# A minibinder against an ArsR-type helix-turn-helix protein

A phenylalanine near the target's N-terminus is the landmark of this site, an aromatic ring on a helical surface where leucines and isoleucines lie among charged side chains. The target is an HTH arsR-type domain-containing protein from Mycoplasmatota, and a 64-residue minibinder meets it mainly through two helices.

Target sequence: MNQDKAMMFKALSDENRLTILELLIQGETCGCTLIDKLPISQPTMTYHLNYLANAGLITSCKEGIWKKHHVDKAKIDELIDFLTALKTSEGTCRHD

Starting binder: SLSREELKTIIDGAYGLVKVLAKQPDEESRELAEKIAEAALSIIDDEDEKKAARAAFDKVLGKS

Backbone model:
């Protein structure tokens, strides 16, 4: 499996990261409001946000004193394309 | 080419994303969720595993 795609799917396998993604899609883009919505510490929130950014699922920028986060929907399209490609290249024979 | 651990990682991640998108009110998000679910189901070879995954996807998509 491609390392970038493995990281992406792994990032989607955590309940806190899924909740973060849901909130971002719903418009809760500021890190300050995200912390109020989850029962986790600020260092844990930062860890999860960095995980999502490293996986390519969100982008982050600084707007004044606030850090804002946005879901990268183009990356979701790439995920679908990857799954579709796996379907068409199913079970190749191995030669050793 | 997919190990069982790789397959599990893909299916777990796809399930999580489908769950998030299915909760959104817009039709585009629901269509994406359905496409992801179908693509994920298509790579499962074992019929028992596919049936279990379909049930899980159908539940979050509101089909069961």
């Amino acid at each position: 499996m491609n390392q970038d795609k493995a990281m992406m799917f792994k990032a989607l396998s955590d309940e806190n990261r899924l909740t973060i993604l849901e909130l971002l899609i719903q418009g809760e883009t500021c890190g300050c409001t995200l912390i109020d919505k989850l029962p986790i510490s600020q260092p844990t929130m930062t860890y999860h946000l960095n995980y999502l950014a490293n996986a390519g699922l969100i982008t982050s920028c600084k707007e004044g004193i606030w850090k804002k986060h946005h879901v990268d929907k183009a990356k979701i399209d790439e995920l679908i394309d990857f799954l579709t490609a796996l379907k068409t290249s199913e079970g190749t024979c191995r030669h050793d | 080419s997919l190990s069982r651990e790789e397959l599990k990682t893909i299916i777990d991640g796809a399930y999580g994303l489908v769950k998030v998108l299915a909760k959104q009110p817009d039709e585009e998000s629901r269509e994406l969720a359905e496409k992801i679910a179908e693509a994920a189901l298509s790579i499962i070879d074992d019929e028992d595993e596919k049936k279990a995954a379909r049930a899980a996807f159908d539940k979050v998509l509101g089909k069961s």

Every structure and binding outcome described here is computed, and none is measured. Each step makes replacements in the binder and is compared with the parent sequence, meaning the best design up to that point.

## The faces of the two helices

The first step is I36L+I43L, on binder helix 2, where I36 rests against target I80 and I43 against target L86 and K87. When the pair is modeled, the stability of the complex is essentially unaffected, and the parent sequence stays. Both leucines keep the same partners, while binder I10 and L21 pick up target L83 and I76, respectively. These positions seem to accept either branching pattern.

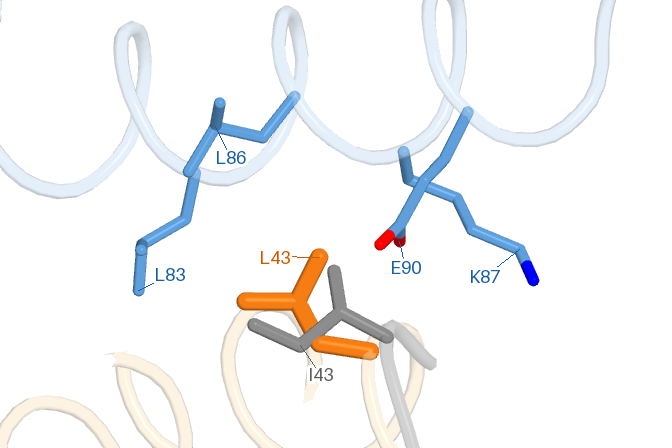
I43L near target L83, L86, K87 and E90, with the old side chain in gray, the new one in orange and target residues in blue. In every panel, a dashed line is a polar contact in that particular model; a bond that most other predictions lack is treated as absent in the text.

On helix 1, I10W replaces an isoleucine that touches target M1 and the landmark phenylalanine, F9. The variant's predicted affinity falls relative to the parent sequence. The tryptophan keeps target F9 and reaches F82 and L86, but gives up M1; binder I43 also gains target L83. The added contacts do not explain the loss, though the ring may fit awkwardly.

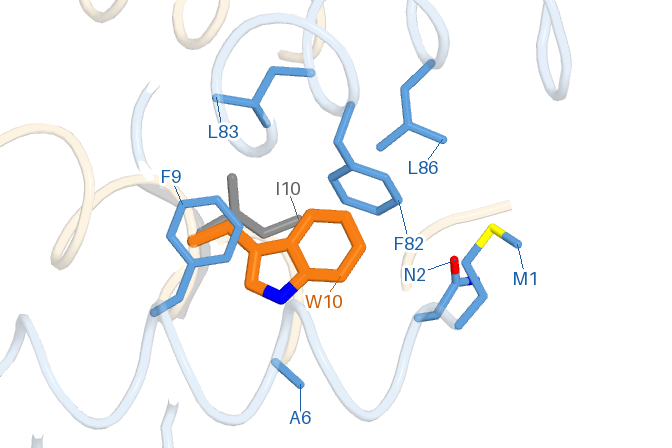
I10W among target M1, F9, F82 and L86.

Next comes G13W+Q24M. Binder G13 makes a backbone hydrogen bond to target S13, and Q24, in the loop after helix 1, lies against target I25. Predicted binding is greatly diminished, and the binder can no longer be placed reliably. A tryptophan where the backbone approaches so closely could well force the chains apart, but the methionine may contribute too.

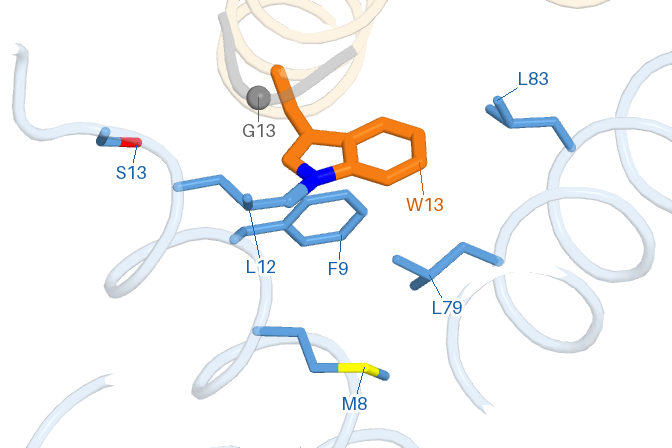
G13W with target F9, L12, S13, L79 and L83.

L21Q puts an amide in place of a leucine that only grazes target I25. Computed affinity afterward is about the same, so the replacement is not kept. The glutamine is just as marginal to the interface, and binder L32 settles against target I80. Position 21 is probably too peripheral for its polarity to matter much.

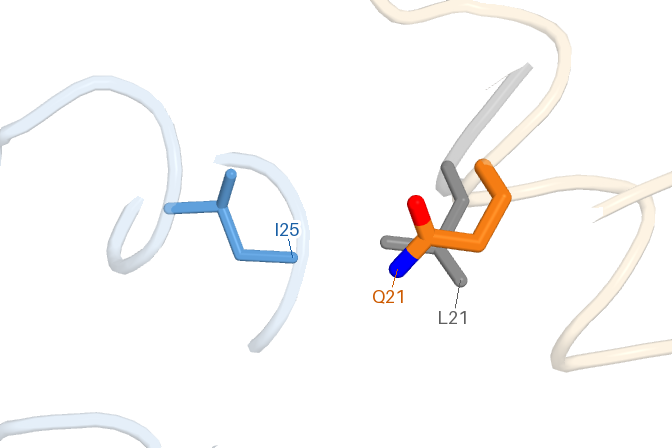
L21Q beside target I25.

## Along helix 1

G13A returns to the glycine that hydrogen-bonds to target S13 and adds only a methyl group. In the model, the complex is destabilized. The alanine touches target F9 and L12, but the hydrogen bond is no longer seen, and binder V20 loses target L18. Together with the tryptophan variant, this suggests that there is no spare room for a side chain here.

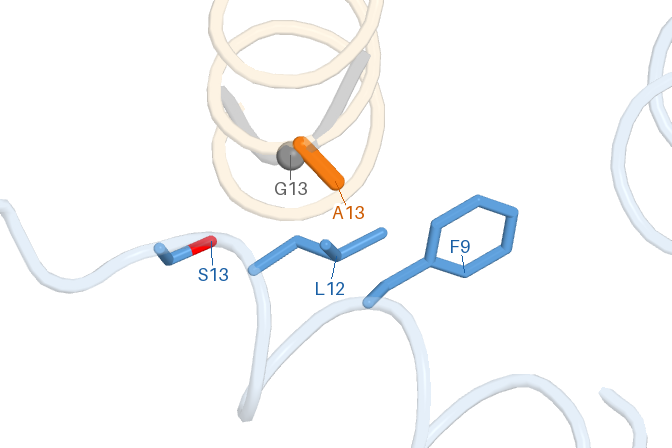
G13A with target F9, L12 and S13.

D12E+A14L alters both neighbors of that glycine. Binder D12 brushes target L12 and S13, and A14 has only a glancing contact with target F9. This variant's predicted affinity drops far below that of the parent sequence, with no dependable bound arrangement to inspect. Both side chains grow, so crowding is plausible, but their effects cannot be separated.

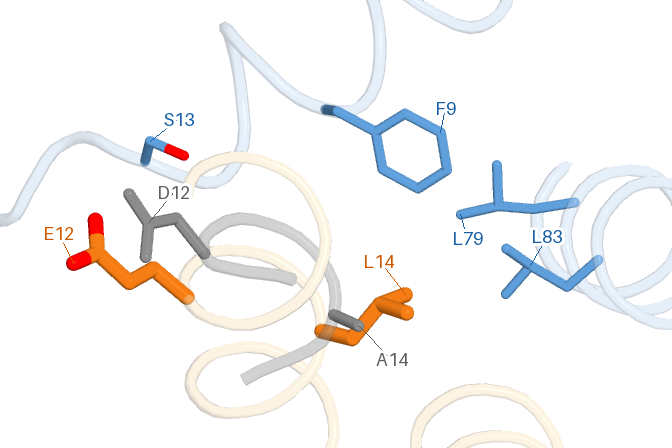
D12E+A14L near target F9, S13, L79 and L83.

A turn further along, G16A replaces a glycine just within reach of target L12 and L18. Modeled binding is diminished by it. The alanine now contacts target L18, while binder V20 loses that same leucine, as it does with G13A. The methyl probably props the helix slightly away from the target.

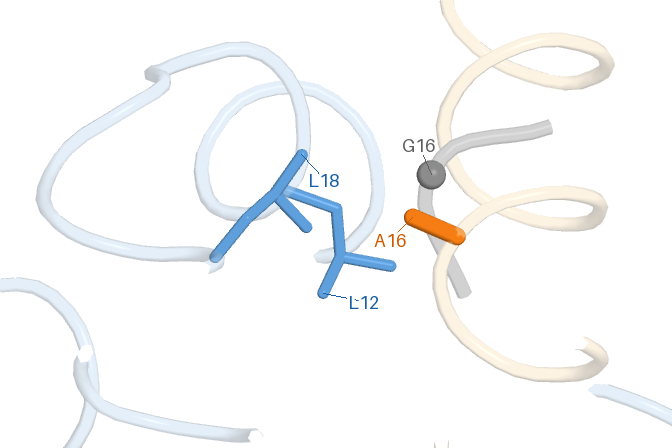
G16A facing target L12 and L18.

Near the start of the helix, E6I exchanges a glutamate lying against target M1 for a branched hydrocarbon. Expected affinity is reduced. The isoleucine finds no consistent partner on the target. A flexible, polar side chain may suit the exposed end of the target chain better than a stiff, nonpolar one.

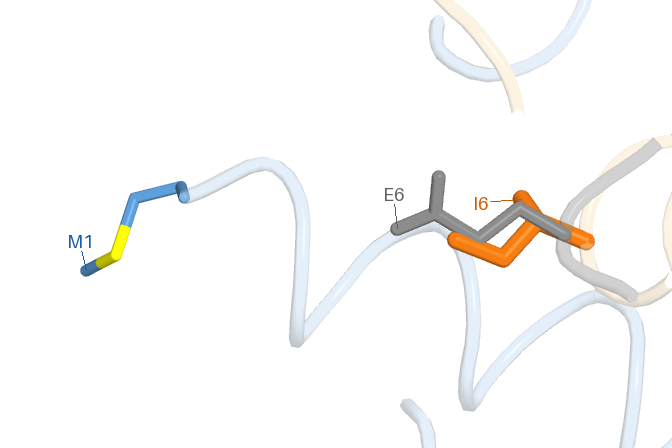
E6I and target M1.

L17K+K23R changes two different kinds of contact: binder L17 sits against target L12 and I76, and K23 forms a salt bridge with target E22. When the pair is modeled, the complex is severely destabilized, and its geometry becomes uncertain. Burying a lysine's charge among nonpolar residues is a likely cause, although this step alone cannot apportion the effect.

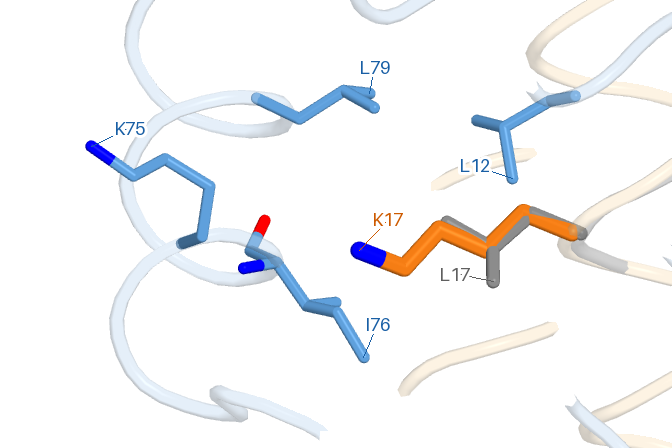
L17K, with the variant laid onto the earlier design's pose, near target L12, K75, I76 and L79.

K23R is now made alone, on the lysine that pairs with target E22. Predicted affinity rises, and this variant becomes the parent sequence. The arginine keeps the salt bridge and binder Q24 gains a hydrogen bond to the same glutamate, although binder L17 loses target I76. The longer side chain and its guanidinium group may organize this polar cluster better. The result also points to L17K as the trouble in the previous step.

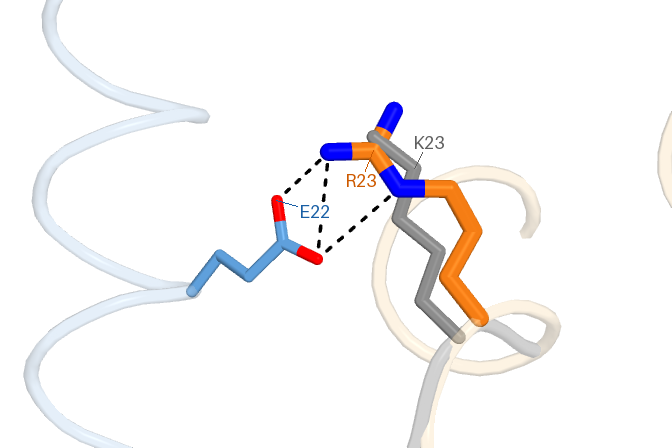
K23R opposite target E22.

## The loops and the patch around target L86

L2N replaces a leucine in the binder's N-terminal loop that, in this parent sequence, makes only light contact with target L86. Binding is predicted to be diminished. The asparagine has no lasting target contact, even though binder L17 regains target I76 and binder K35 meets target I80. The leucine may provide more nonpolar cover than its light contact suggests.

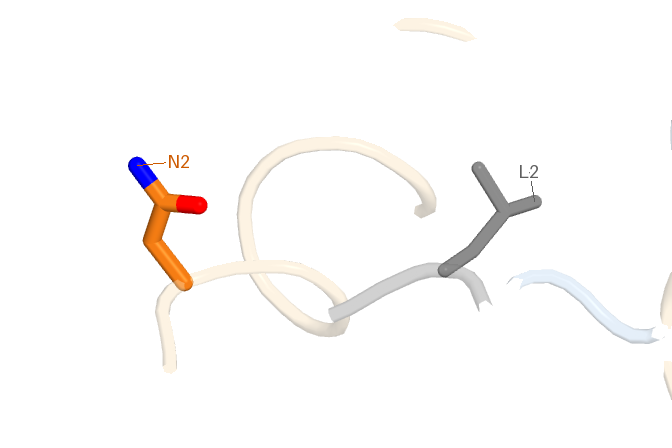
L2N, with the old binder laid onto the new pose and no target residue near enough to draw.

In Q24K+I43L, the glutamine being replaced hydrogen-bonds to target E22 and leans on I25, while the isoleucine meets target L86 and K87. Computed affinity is sharply reduced, and no trustworthy placement emerges. Since I43L is tolerated alongside I36L in the first step, suspicion falls on losing the glutamine. Both variants that remove it fare very poorly, but neither changes it alone.

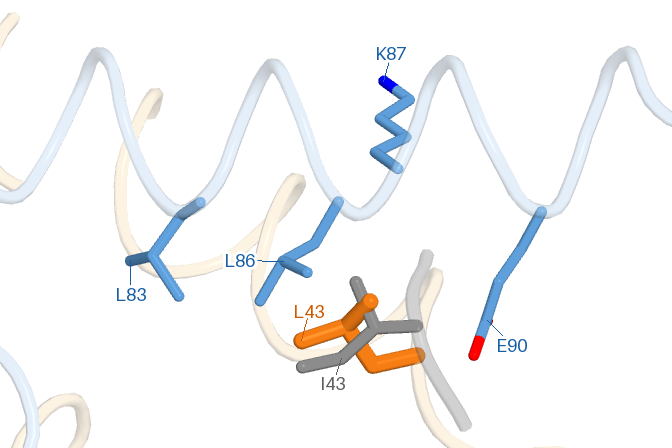
I43L with target L83, L86, K87 and E90.

L2A shortens the loop leucine at the edge of target L86 while keeping it nonpolar. The modeled complex is destabilized. Like asparagine, alanine holds no steady contact with the target, which suggests that this position needs reach as well as hydrophobicity.

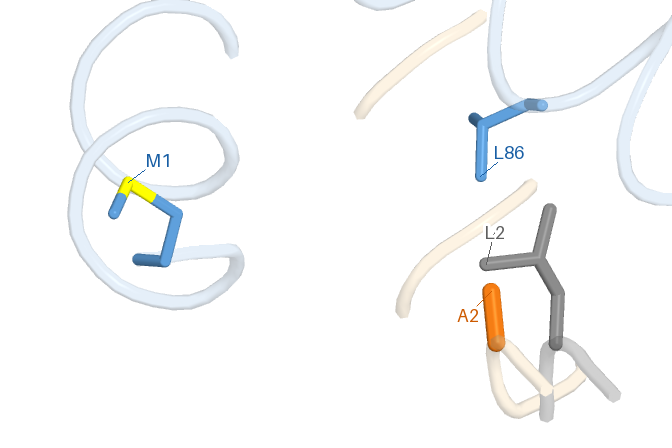
L2A with target M1 and L86.

On helix 2, A39F puts an aromatic ring where an alanine sits against target L83. Predicted affinity for this variant is far below that of the parent sequence. The binder's position is too uncertain to read contacts from, but a broad, rigid ring may have nowhere to go between the helices.

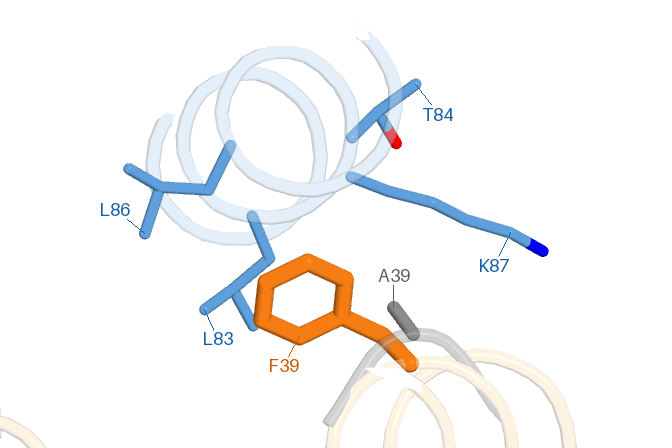
A39F near target L83, T84, L86 and K87.

L2K+I43A changes two binder residues around target L86: L2 skims it, and I43 lies against both it and target K87. Expected binding is diminished. The lysine finds no stable partner, and the alanine retains only target L86. Helix 1 contacts also shift, with binder I10 gaining target F82, A14 gaining target F9 and T9 losing it. Thinner nonpolar cover would fit the other position 2 variants, though either replacement could contribute.

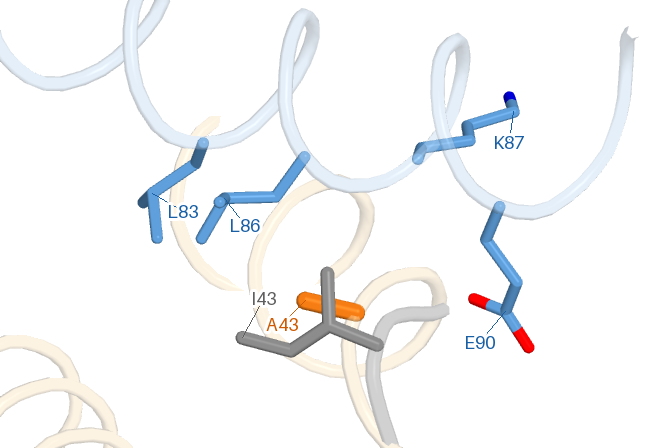
I43A beside target L83, L86, K87 and E90.

## The rim of the interface

L32W enlarges a helix 2 leucine that only just reaches target D77 and I80. Predicted affinity is improved, and L32W joins K23R in the parent sequence. The tryptophan lies across target K73, I76 and I80 and hydrogen-bonds to D77. Binder K35 also regains target I80, and binder D45 is no longer close to the like-charged target E90. An indole seems well suited to this mixed patch, offering a broad nonpolar face and an NH donor.

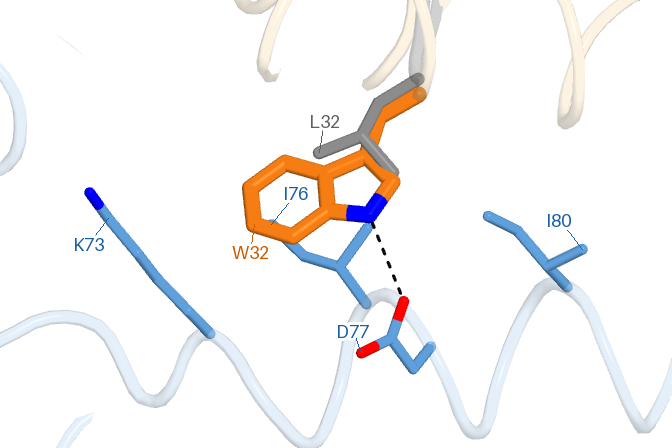
L32W among target K73, I76, D77 and I80.

T9L+A39E alters both helices, at a threonine touching target F9 and K10 and at the alanine against target L83. When the pair is modeled, the complex is stabilized, and both replacements are carried forward. The leucine keeps the old partners and adds target A6. The glutamate keeps target L83, touches and hydrogen-bonds to T84, and forms a salt bridge with K87. Binder L2 closes on target L86, although binder D45 is again near target E90.

Either replacement, or both, could account for the gain. Position 39 evidently can take something larger than alanine, perhaps because glutamate, unlike phenylalanine, is slender enough to bend toward polar partners.

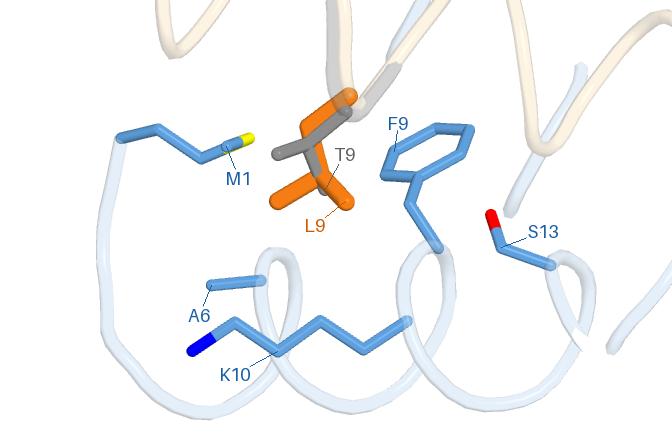
T9L with target A6, F9, K10 and S13.

S42A removes the hydroxyl from a helix 2 serine that rests on target K87. The variant's computed affinity roughly matches that of the parent sequence, which is retained. Alanine makes the same contact, so the hydroxyl appears to contribute little.

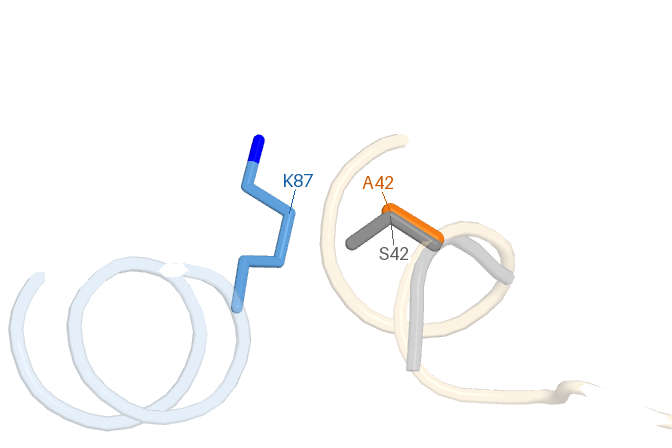
S42A next to target K87.

On helix 1, K19R replaces a lysine that forms a salt bridge with target E15. Predicted binding is essentially unaffected, and the lysine stays. Arginine makes the same bridge, with no new neighboring hydrogen bond of the kind seen with K23R. Either positive side chain seems to serve.

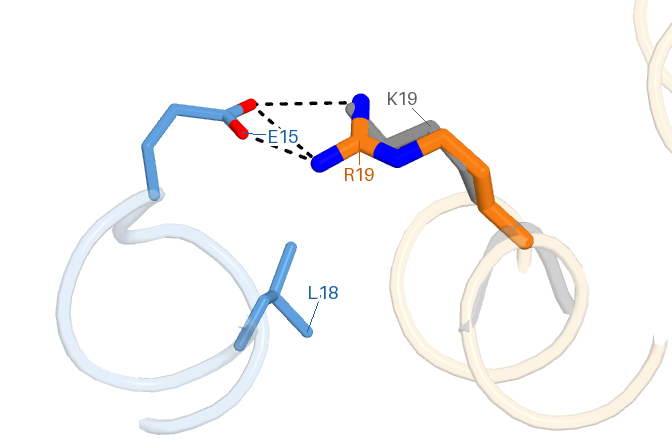
K19R near target E15 and L18.

## The whole interface

The best design is T9L+K23R+L32W+A39E. It is predicted to bind far better than the starting binder, and its interface is modeled with confidence.

Final binder: SLSREELKLIIDGAYGLVKVLARQPDEESREWAEKIAEEALSIIDDEDEKKAARAAFDKVLGKS

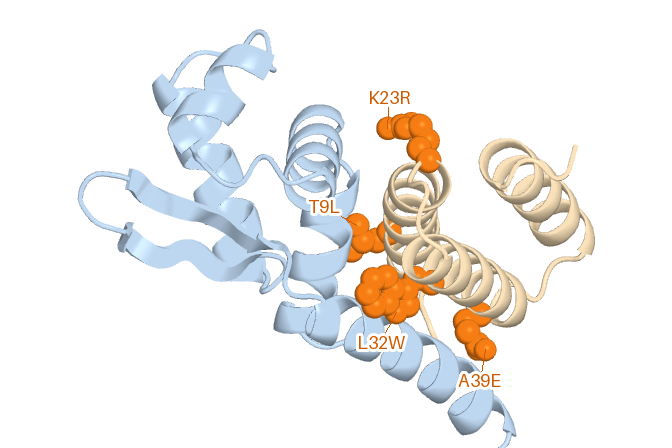
The whole final complex, with the target in pale blue, the binder in pale orange and the side chains of T9L+K23R+L32W+A39E as orange spheres.

On helix 1, the predictions favor medium-sized aliphatic side chains around closely approaching glycines. Binder L9 and I10 cover target F9, L17 meets target L12, and V20 meets target L18, while positions 13 and 16 do better as glycine than as alanine. Polar contacts frame this strip: binder E6 with the backbone of target M1, a positive residue at 19 with target E15, and R23 and Q24 with target E22. In the final model, the glutamine also hydrogen-bonds to target Q26.

On helix 2, they favor tryptophan at 32 for the patch around target D77, and isoleucine or leucine at 36 and 43 for target I80 and L86. Glutamate at 39, tested only together with leucine at 9, complements target T84 and K87. Binder E28, never varied, pairs with target K73. Leucine is preferred at binder position 2, whereas 21 and 42 tolerate the replacements tried.

The predictions argue against tryptophan at 10, phenylalanine at 39, isoleucine at 6, a short or polar residue at 2, and added bulk at either glycine. Less directly, from paired replacements, they also discourage a positive charge at 17, enlarging 12 and 14 together, and giving up the glutamine at 24.